The target is the acyl-coenzyme A thioesterase PaaI from Bacteroidota, or possibly one domain of it. Its site spans strands and neighbouring loops, with acidic, basic and nonpolar side chains. The binder is a 125-residue nanobody, numbered sequentially, as is the target. Every structure and binding change here is computed, and none is confirmed by measurement.

Target: MIVENHIQKDEFAKLIGIEILEAYNGYAKMRMPITKNHLNGLGSVQGGALFTLADYTMGAASNSMGGECVTLNAQIDYFRGKSEGVLISIAKPVKQGKTIILYDVEVRMEDTDQLIAVFRGTAFRKR

Starting binder: QVQLVESGGGSVQAGGSLRLSCAASGTLSDFNHVGWFRQAPGKEREGVAALNTKYGTTYYADSVKGRFTVSLDNAKNTVYLQMNSLKPEDTALYYCAATGNRDGRVLDPNDYDYWGQGTQVTVSA

Here is the predicted structure of the unmutated complex.
């Protein structure tokens, strides 16, 4: 189930090939096949692409409950570099307030479930 | 210390079904991955079917896809392996395993910390 809202209008997410699989009830799941355009100079998925995937996942999750949510802050830890395969990103709320929603997002390989990155973010509900 | 105890093994003719169960002394949903491995005589232990306990995502070896189903019942603290359309090639000692390692491959036996003693599955032609 994917709640329709402004999150589908994100042109940067489209540019880097992020696919929305689920976005409802404060949860989201994304898929991003790795392409050459994601790779850094060492041949691994660029840290910024991983951050964008995780941040977009939190954005979809937080906005799936109505209103307009933006990222207040976030931190990402990169565990592993990959040059190919498919990434799965899942956002799960840690604490849900009216204005502040804390999220964990994990980025994992679709085939092995191997951990690629861990993201902790704070979504801020503007309205 | 977590203890894992398998049951449900036995002998069956090809085309038959068996359901393996694995009971745990610790809470299975507190692990990262839980699943089933097997070892046939003279072969290396291999991943069969496992799941991520946080998201419920299931993973299968290609050789068992469409025939086997792994599931976790949190209320009974038990992981199951439903094996349908069994083949002689499925004959092996089947192990339940679990790991708290967040950074492991779901079907790689080297990434698992806790192991049961195994239950024998024998499939005759």
């Amino acid at each position: 189930m994917i709640v329709e809202n402004h999150i589908q209008k994100d042109e940067f997410a489209k540019l880097i090939g992020i696919e929305i699989l689920e976005a409802y009830n404060g949860y989201a799941k994304m898929r991003m096949p790795i392409t050459k355009n994601h790779l850094n100079g060492l041949g691994s998925v660029q840290g910024g692409a991983l951050f964008t995937l995780a941040d977009y996942t939190m954005g979809a999750a937080s906005n799936s409950m109505g209103g307009e949510c933006v990222t207040l802050n976030a931190q990402i830890d990169y565990f592993r570099g990959k040059s190919e395969g498919v990434l799965i990103s899942i956002a799960k709320p840690v604490k849900q307030g009216k204005t502040i929603i804390l999220y964990d997002v994990e980025v994992r390989m679709e085939d092995t479930d191997q951990l690629i990155a861990v993201f902790r973010g704070t979504a801020f509900r503007k309205r | 210390q977590v203890q894992l105890v398998e049951s449900g093994g036995g002998s069956v003719q090809a085309g038959g079904s068996l359901r393996l169960s694995c009971a745990a002394s610790g809470t299975l949903s507190d692990f990262n991955h839980v699943g089933w491995f097997r070892q046939a005589p003279g072969k290396e232990r291999e991943g069969v079917a496992a799941l991520n306990t946080k998201y419920g995502t299931t993973y299968y070896a290609d050789s068992v896809k469409g025939r086997f189903t792994v599931s976790l019942d949190n209320a009974k603290n038990t992981v199951y392996l439903q094996m349908n359309s069994l083949k002689p090639e499925d004959t092996a000692l089947y192990y339940c395993a679990a790991t708290g390692n967040r950074d492991g491959r779901v079907l790689d036996p080297n990434d698992y910390d806790y192991w049961g003693q195994g239950t024998q599955v024998t499939v005759s032609a």

Each step alters the incumbent, the best design so far. Swapped residues belong to the binder, and the partners they touch belong to the target.

In CDR3, V106 packs against target T112 and D113 and shares a backbone hydrogen bond with T112. Is the V106->T variant predicted to bind more tightly than the incumbent? No, less tightly. Threonine keeps the bond but loses the T112 packing, although binder R102 gains contact with target V118. A hydroxyl probably serves this spot less well than a methyl.

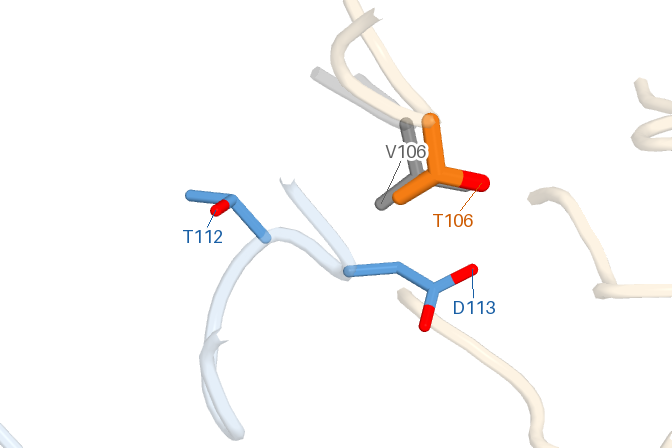
V106->T beside target T112 and D113, with the old side chain gray, the new orange and target residues blue. Here and below, any dashes link polar atoms that lie close in one sampled model; the discussion ignores those that don't recur across predictions.

K54 in CDR2 forms a salt bridge with target E106, and D103 in CDR3 with R80; V106 grips T112, and G56 has no steady partner. Is K54->R + G56->D + D103->I + V106->P predicted to bind more strongly? No, far more weakly, and its placement is uncertain. Isoleucine cannot pair with R80 and proline constrains the backbone, so either might contribute.

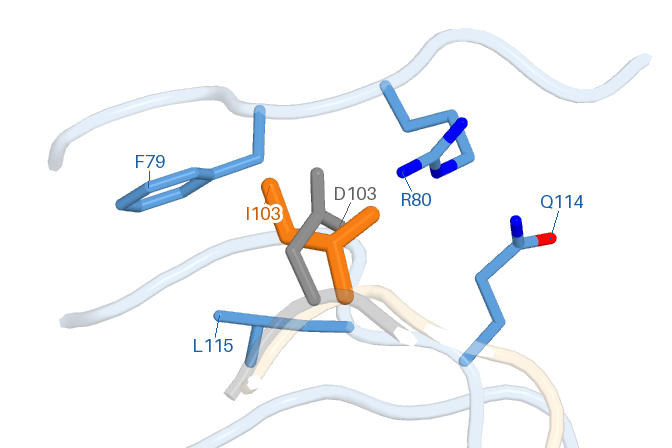
D103->I overlaid on the earlier pose, with target F79, R80, Q114 and L115.

Y55 rests on target I90 and E106, D103 pairs with R80, and G100 and L107 lack steady contacts. What does Y55->F + G100->H + D103->L + L107->F do to the modelled interaction? It loosens it. F55 adds contact with K92, L103 packs against F79 and L115, and the other two remain unengaged. The extra packing may not repay the lost salt bridge.

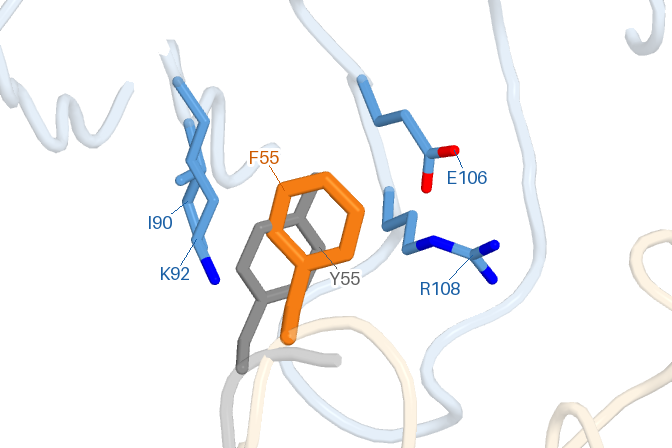
Y55->F with target I90, K92, E106 and R108.

N32 in CDR1 hydrogen-bonds to target R108, V106 holds T112, and G100 and N110 have no steady partners. True or false: N32->K + G100->D + V106->I + N110->D costs predicted binding. True, a great deal, and no reliable pose emerges. Lysine could repel R108, though no swap is isolated.

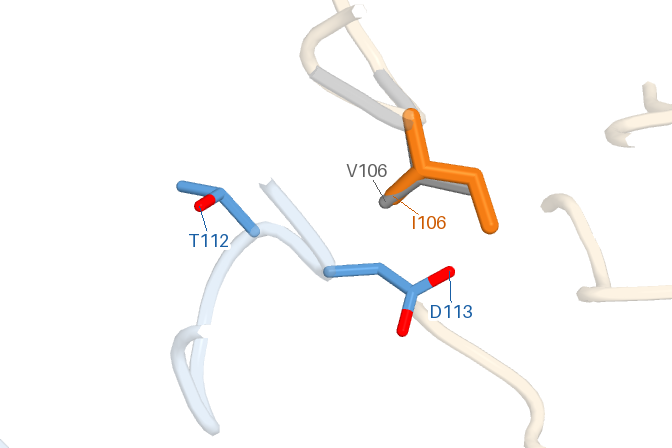
V106->I with target T112 and D113.

N32 bonds to target R108, Y55 lies on I90 and E106, and R105 on T112 and Q114. R102 pairs with E106 and makes a backbone hydrogen bond with R108, whose charge it shares. Is N32->D + Y55->F + R102->Y + R105->I likely to gain or lose affinity? Likely to gain, and this becomes the incumbent.

D32 forms a salt bridge with R108, despite acidic D113 nearby. F55 adds K92, I105 keeps the old packing, and Y102 only brushes R108 and L115. Binder D103 gains a backbone hydrogen bond with target Q114. Better charge matching around R108 plausibly helps, but the credit belongs to the group.

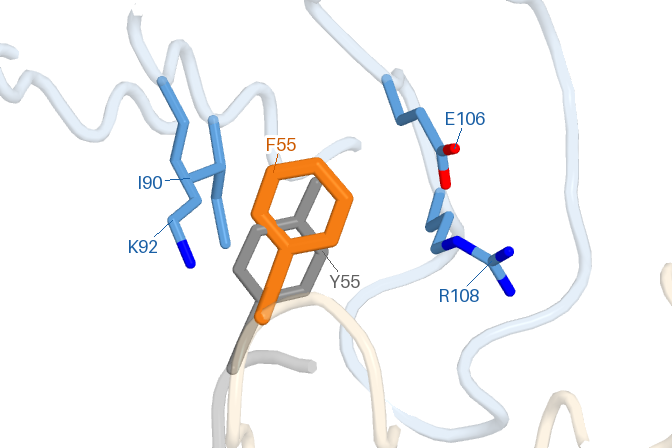
Y55->F among target I90, K92, E106 and R108.

Y59 in CDR2 packs against target D111 and D113 and hydrogen-bonds to D113. Does Y59->Q bind more tightly in the model? No, less tightly. Glutamine trades these contacts for a hydrogen bond to the E110 backbone. Elsewhere, binder K54 reaches target D104 and binder Y102 bonds to L115, while binder I105 leaves Q114. Tyrosine probably suits this loop by offering both a broad ring and a hydroxyl.

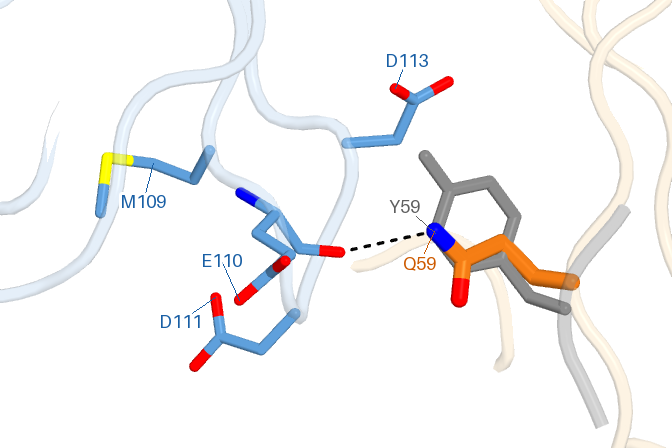
Y59->Q with target M109, E110, D111 and D113.

D32 pairs with target R108 and D103 with R80, Y59 covers D111 and D113, and Y102 grazes R108 and L115. Is D32->Y + Y59->G + Y102->H + D103->V predicted to bind more strongly? No, much more weakly, with no dependable pose. Removing both salt bridges and the Y59 ring together is a plausible cause.

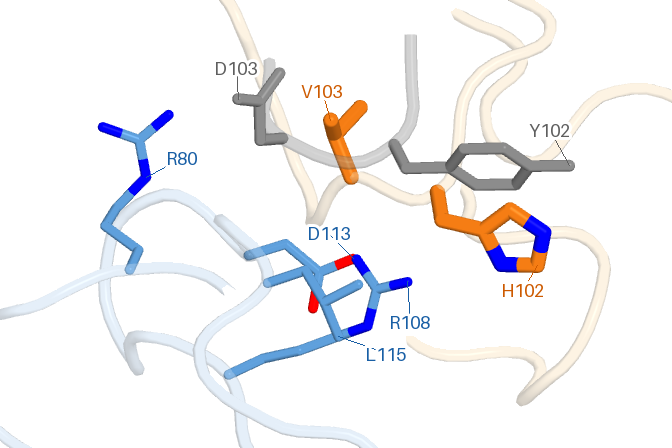
D103->V and Y102->H overlaid on the earlier pose, with target R80, R108, D113 and L115.

Y59 bonds to target D113, while D103 engages R80 and Q114. Say what Y59->I + D103->E does to the predicted interaction. It loosens it greatly. I59 packs on T112 and D113 without hydrogen bonding, and E103 makes only a backbone hydrogen bond with R80. Binder T57 picks up D113, but binder V106 loses its bond to T112 and I105 its contact with Q114. Keeping an acid at 103 apparently does not guarantee the salt bridge.

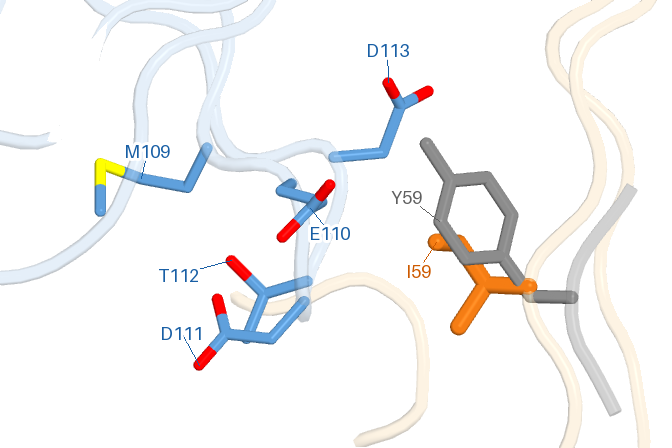
Y59->I with target M109 through D113.

N52 hydrogen-bonds to target D113, V106 holds T112 and D113, and Y102 and G104 merely skim the target. True or false: N52->R + Y102->F + G104->Y + V106->Y sacrifices predicted binding. True, heavily, and the model cannot settle on a placement. Three bulkier side chains may crowd the target loop.

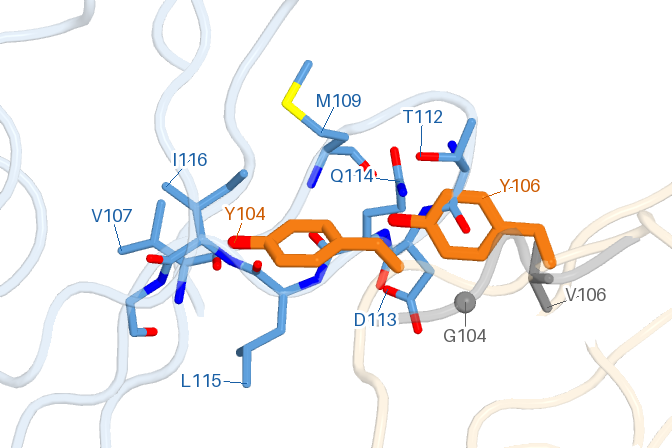
G104->Y and V106->Y overlaid on the earlier pose, with target residues including T112, D113, Q114 and L115.

H33 in CDR1 packs against and hydrogen-bonds to target D113; G100 has no steady partner. Assess whether H33->K + G100->L is likely to gain or lose affinity. Likely to gain, and both swaps enter the incumbent. K33 forms a salt bridge with D113, though near positive R108, and binder Y102 gains a backbone hydrogen bond with target L115. The new charge pair is the likeliest reason, but L100, still unengaged, could help by shaping CDR3.

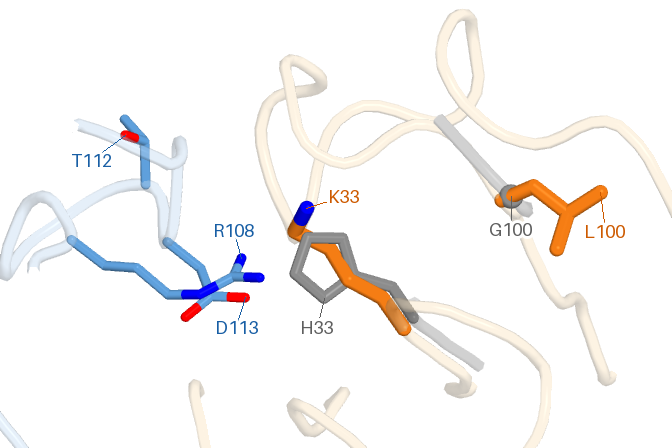
H33->K and G100->L with target R108, T112 and D113.

D32 pairs with target R108 while sitting near D113. Is D32->E expected to bind more tightly than the incumbent? No, less tightly. Glutamate keeps the salt bridge and escapes D113, yet binder Y102 loses its backbone bond with target L115. The longer side chain may nudge the loops out of register.

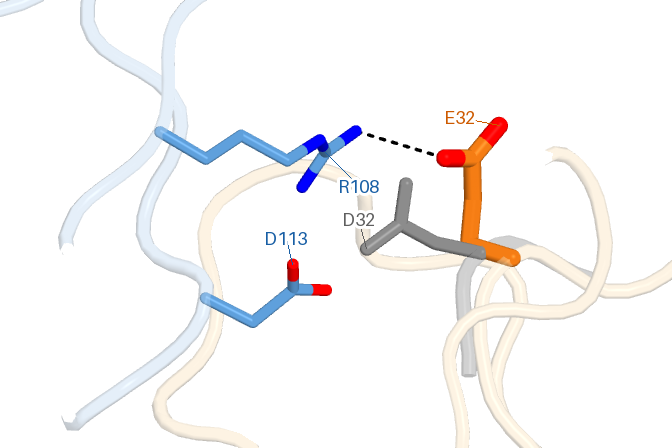
D32->E with target R108 and D113.

The binder's own D111, in CDR3, has no steady target contact. Is D111->S predicted to bind more strongly? Yes, it appears so, and it becomes the incumbent. Serine makes no steady contact either, but binder K33 adds a hydrogen bond to the backbone of target D113. The effect seems indirect, perhaps through loop shape or reduced negative charge.

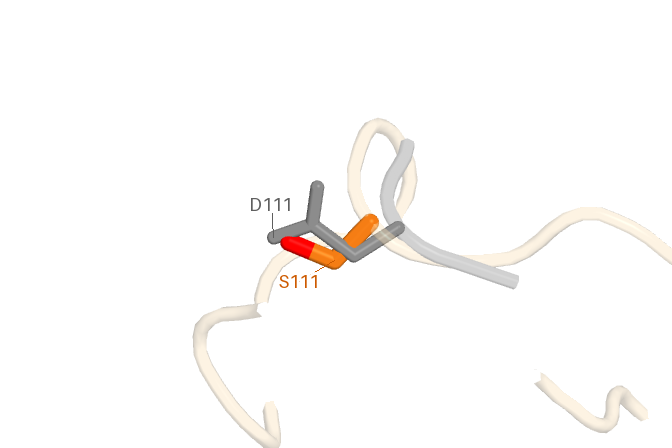
D111->S, with no target residue near enough to draw.

Y59 contacts target D111 and D113, Y102 holds L115, D103 engages R80 and Q114, and V106 holds T112 and D113. What does Y59->H + Y102->F + D103->N + V106->E do to the computed interaction? It loosens it sharply, leaving the pose unresolved. Neutralizing 103 and placing an acid near D113 could both hurt.

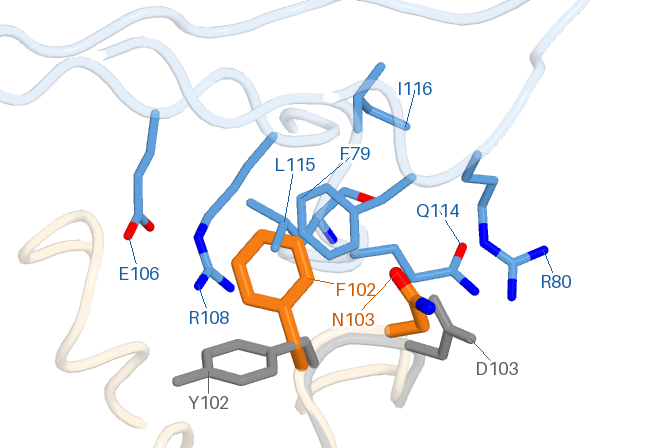
Y102->F and D103->N overlaid on the earlier pose, with target residues including R80, R108, Q114 and L115.

N52 and Y59 bond to target D113, F55 covers I90, K92 and E106, and G104 skims T112 through Q114. True or false: N52->L + F55->G + Y59->V + G104->S costs predicted binding. True, much is lost, and no trustworthy pose remains. CDR2 probably misses its two rings and its hydrogen bonds to D113.

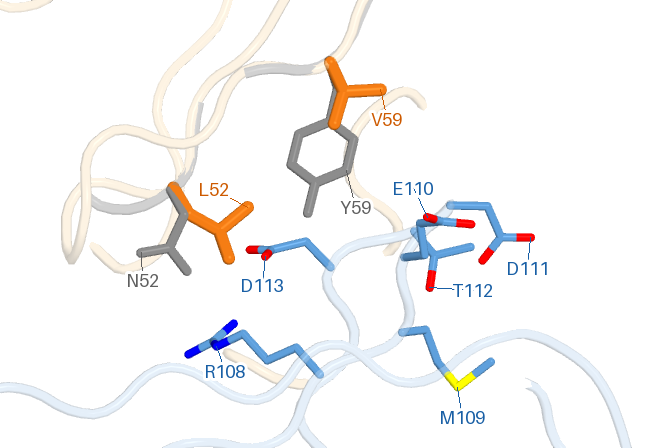
Y59->V and N52->L overlaid on the earlier pose, with target R108 through D113.

Y59 lies against target D111 and D113; Y102 packs on L115 and bonds to its backbone. Is Y59->S + Y102->F likely to gain or lose affinity? Likely to lose a great deal, with the binding geometry left uncertain. The earlier single swap at 59 makes that position a suspect, though the missing hydroxyl at 102 may also matter.

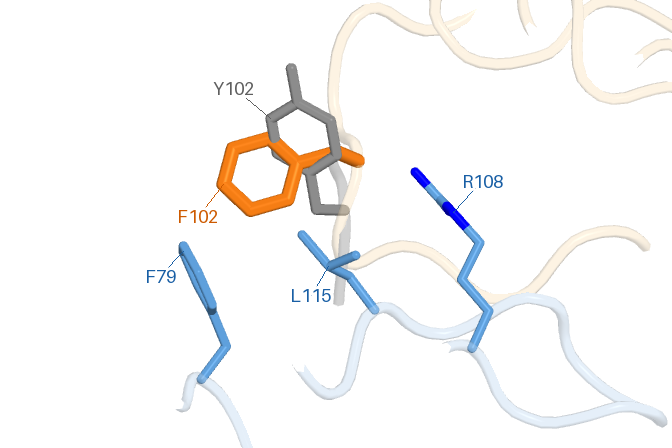
Y102->F with target F79, R108 and L115.

D32 pairs with target R108 and D103 with R80, while N52 holds D113 and Y102 holds L115. Does D32->Q + N52->W + Y102->M + D103->S bind more tightly in the model? No, far less tightly, and it finds no convincing placement. Two lost charge pairs and a bulky tryptophan are all possible causes.

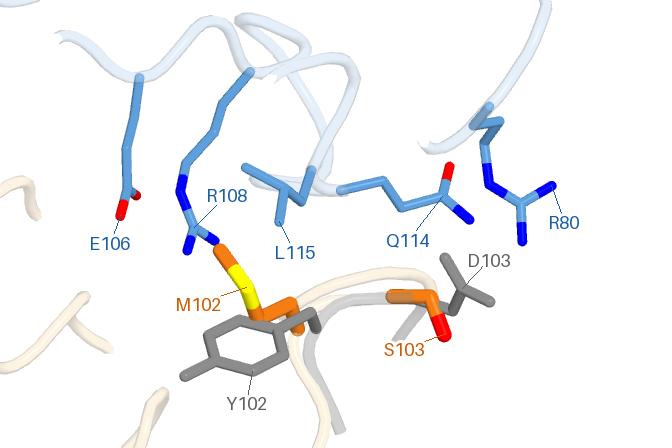
Y102->M and D103->S overlaid on the earlier pose, with target R80, E106, R108, Q114 and L115.

K54 now forms salt bridges with target D104 and E106 and a backbone hydrogen bond with K92. Is K54->Y predicted to bind more strongly? No, far more weakly; this one swap leaves no reliable pose. A neutral ring presumably cannot replace lysine between two acids.

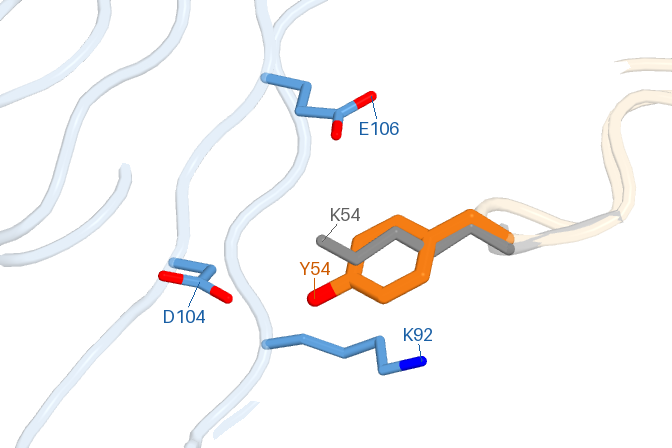
K54->Y overlaid on the earlier pose, with target K92, D104 and E106.

G104 only grazes target T112, D113 and Q114. Say what G104->D does to the predicted interaction. It loosens it greatly. Aspartate grazes the same residues, while binder V106 loses its packing on target D113. These contacts explain little; the loop may need glycine's flexibility, or D113 may repel the acid.

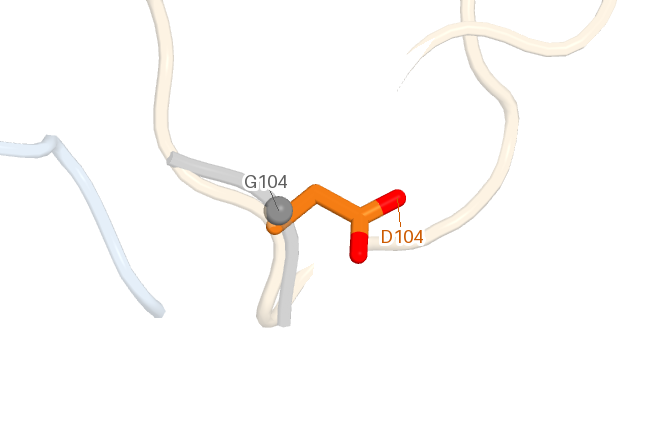
G104->D, with no target residue close enough to show.

The best design carries N32->D + H33->K + Y55->F + G100->L + R102->Y + R105->I + D111->S. It is predicted to bind far better than the start, with moderate confidence in its interface.

Final binder: QVQLVESGGGSVQAGGSLRLSCAASGTLSDFDKVGWFRQAPGKEREGVAALNTKFGTTYYADSVKGRFTVSLDNAKNTVYLQMNSLKPEDTALYYCAATLNYDGIVLDPNSYDYWGQGTQVTVSA

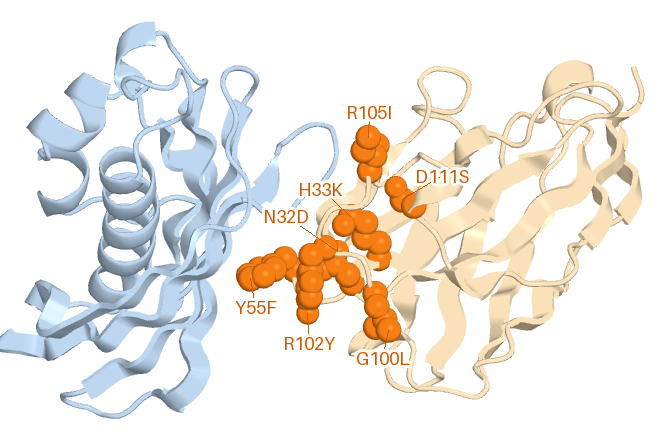
The final complex, target pale blue and binder pale orange, with changed side chains as orange spheres.

The predictions favor matched charges: binder aspartates at 32 and 103 facing target R108 and R80, lysine at 33 facing D113, and lysine at 54 facing D104 and E106. Binder N52 and Y59 supply further hydrogen bonds to target D113. Packing comes from binder F55 on target I90, K92 and E106, Y102 on L115, and I105 and V106 on the T112 loop, with backbone bonds from 102 and 106 securing CDR3. Away from direct contact, serine is favored over aspartate at binder 111.

Single swaps argue against lengthening the binder's acid at 32, removing the charge at 54, giving up tyrosine at 59, adding an acid at 104 or making 106 polar. Replacing N52 or D103 also looks unfavorable, although that evidence comes only from combined swaps.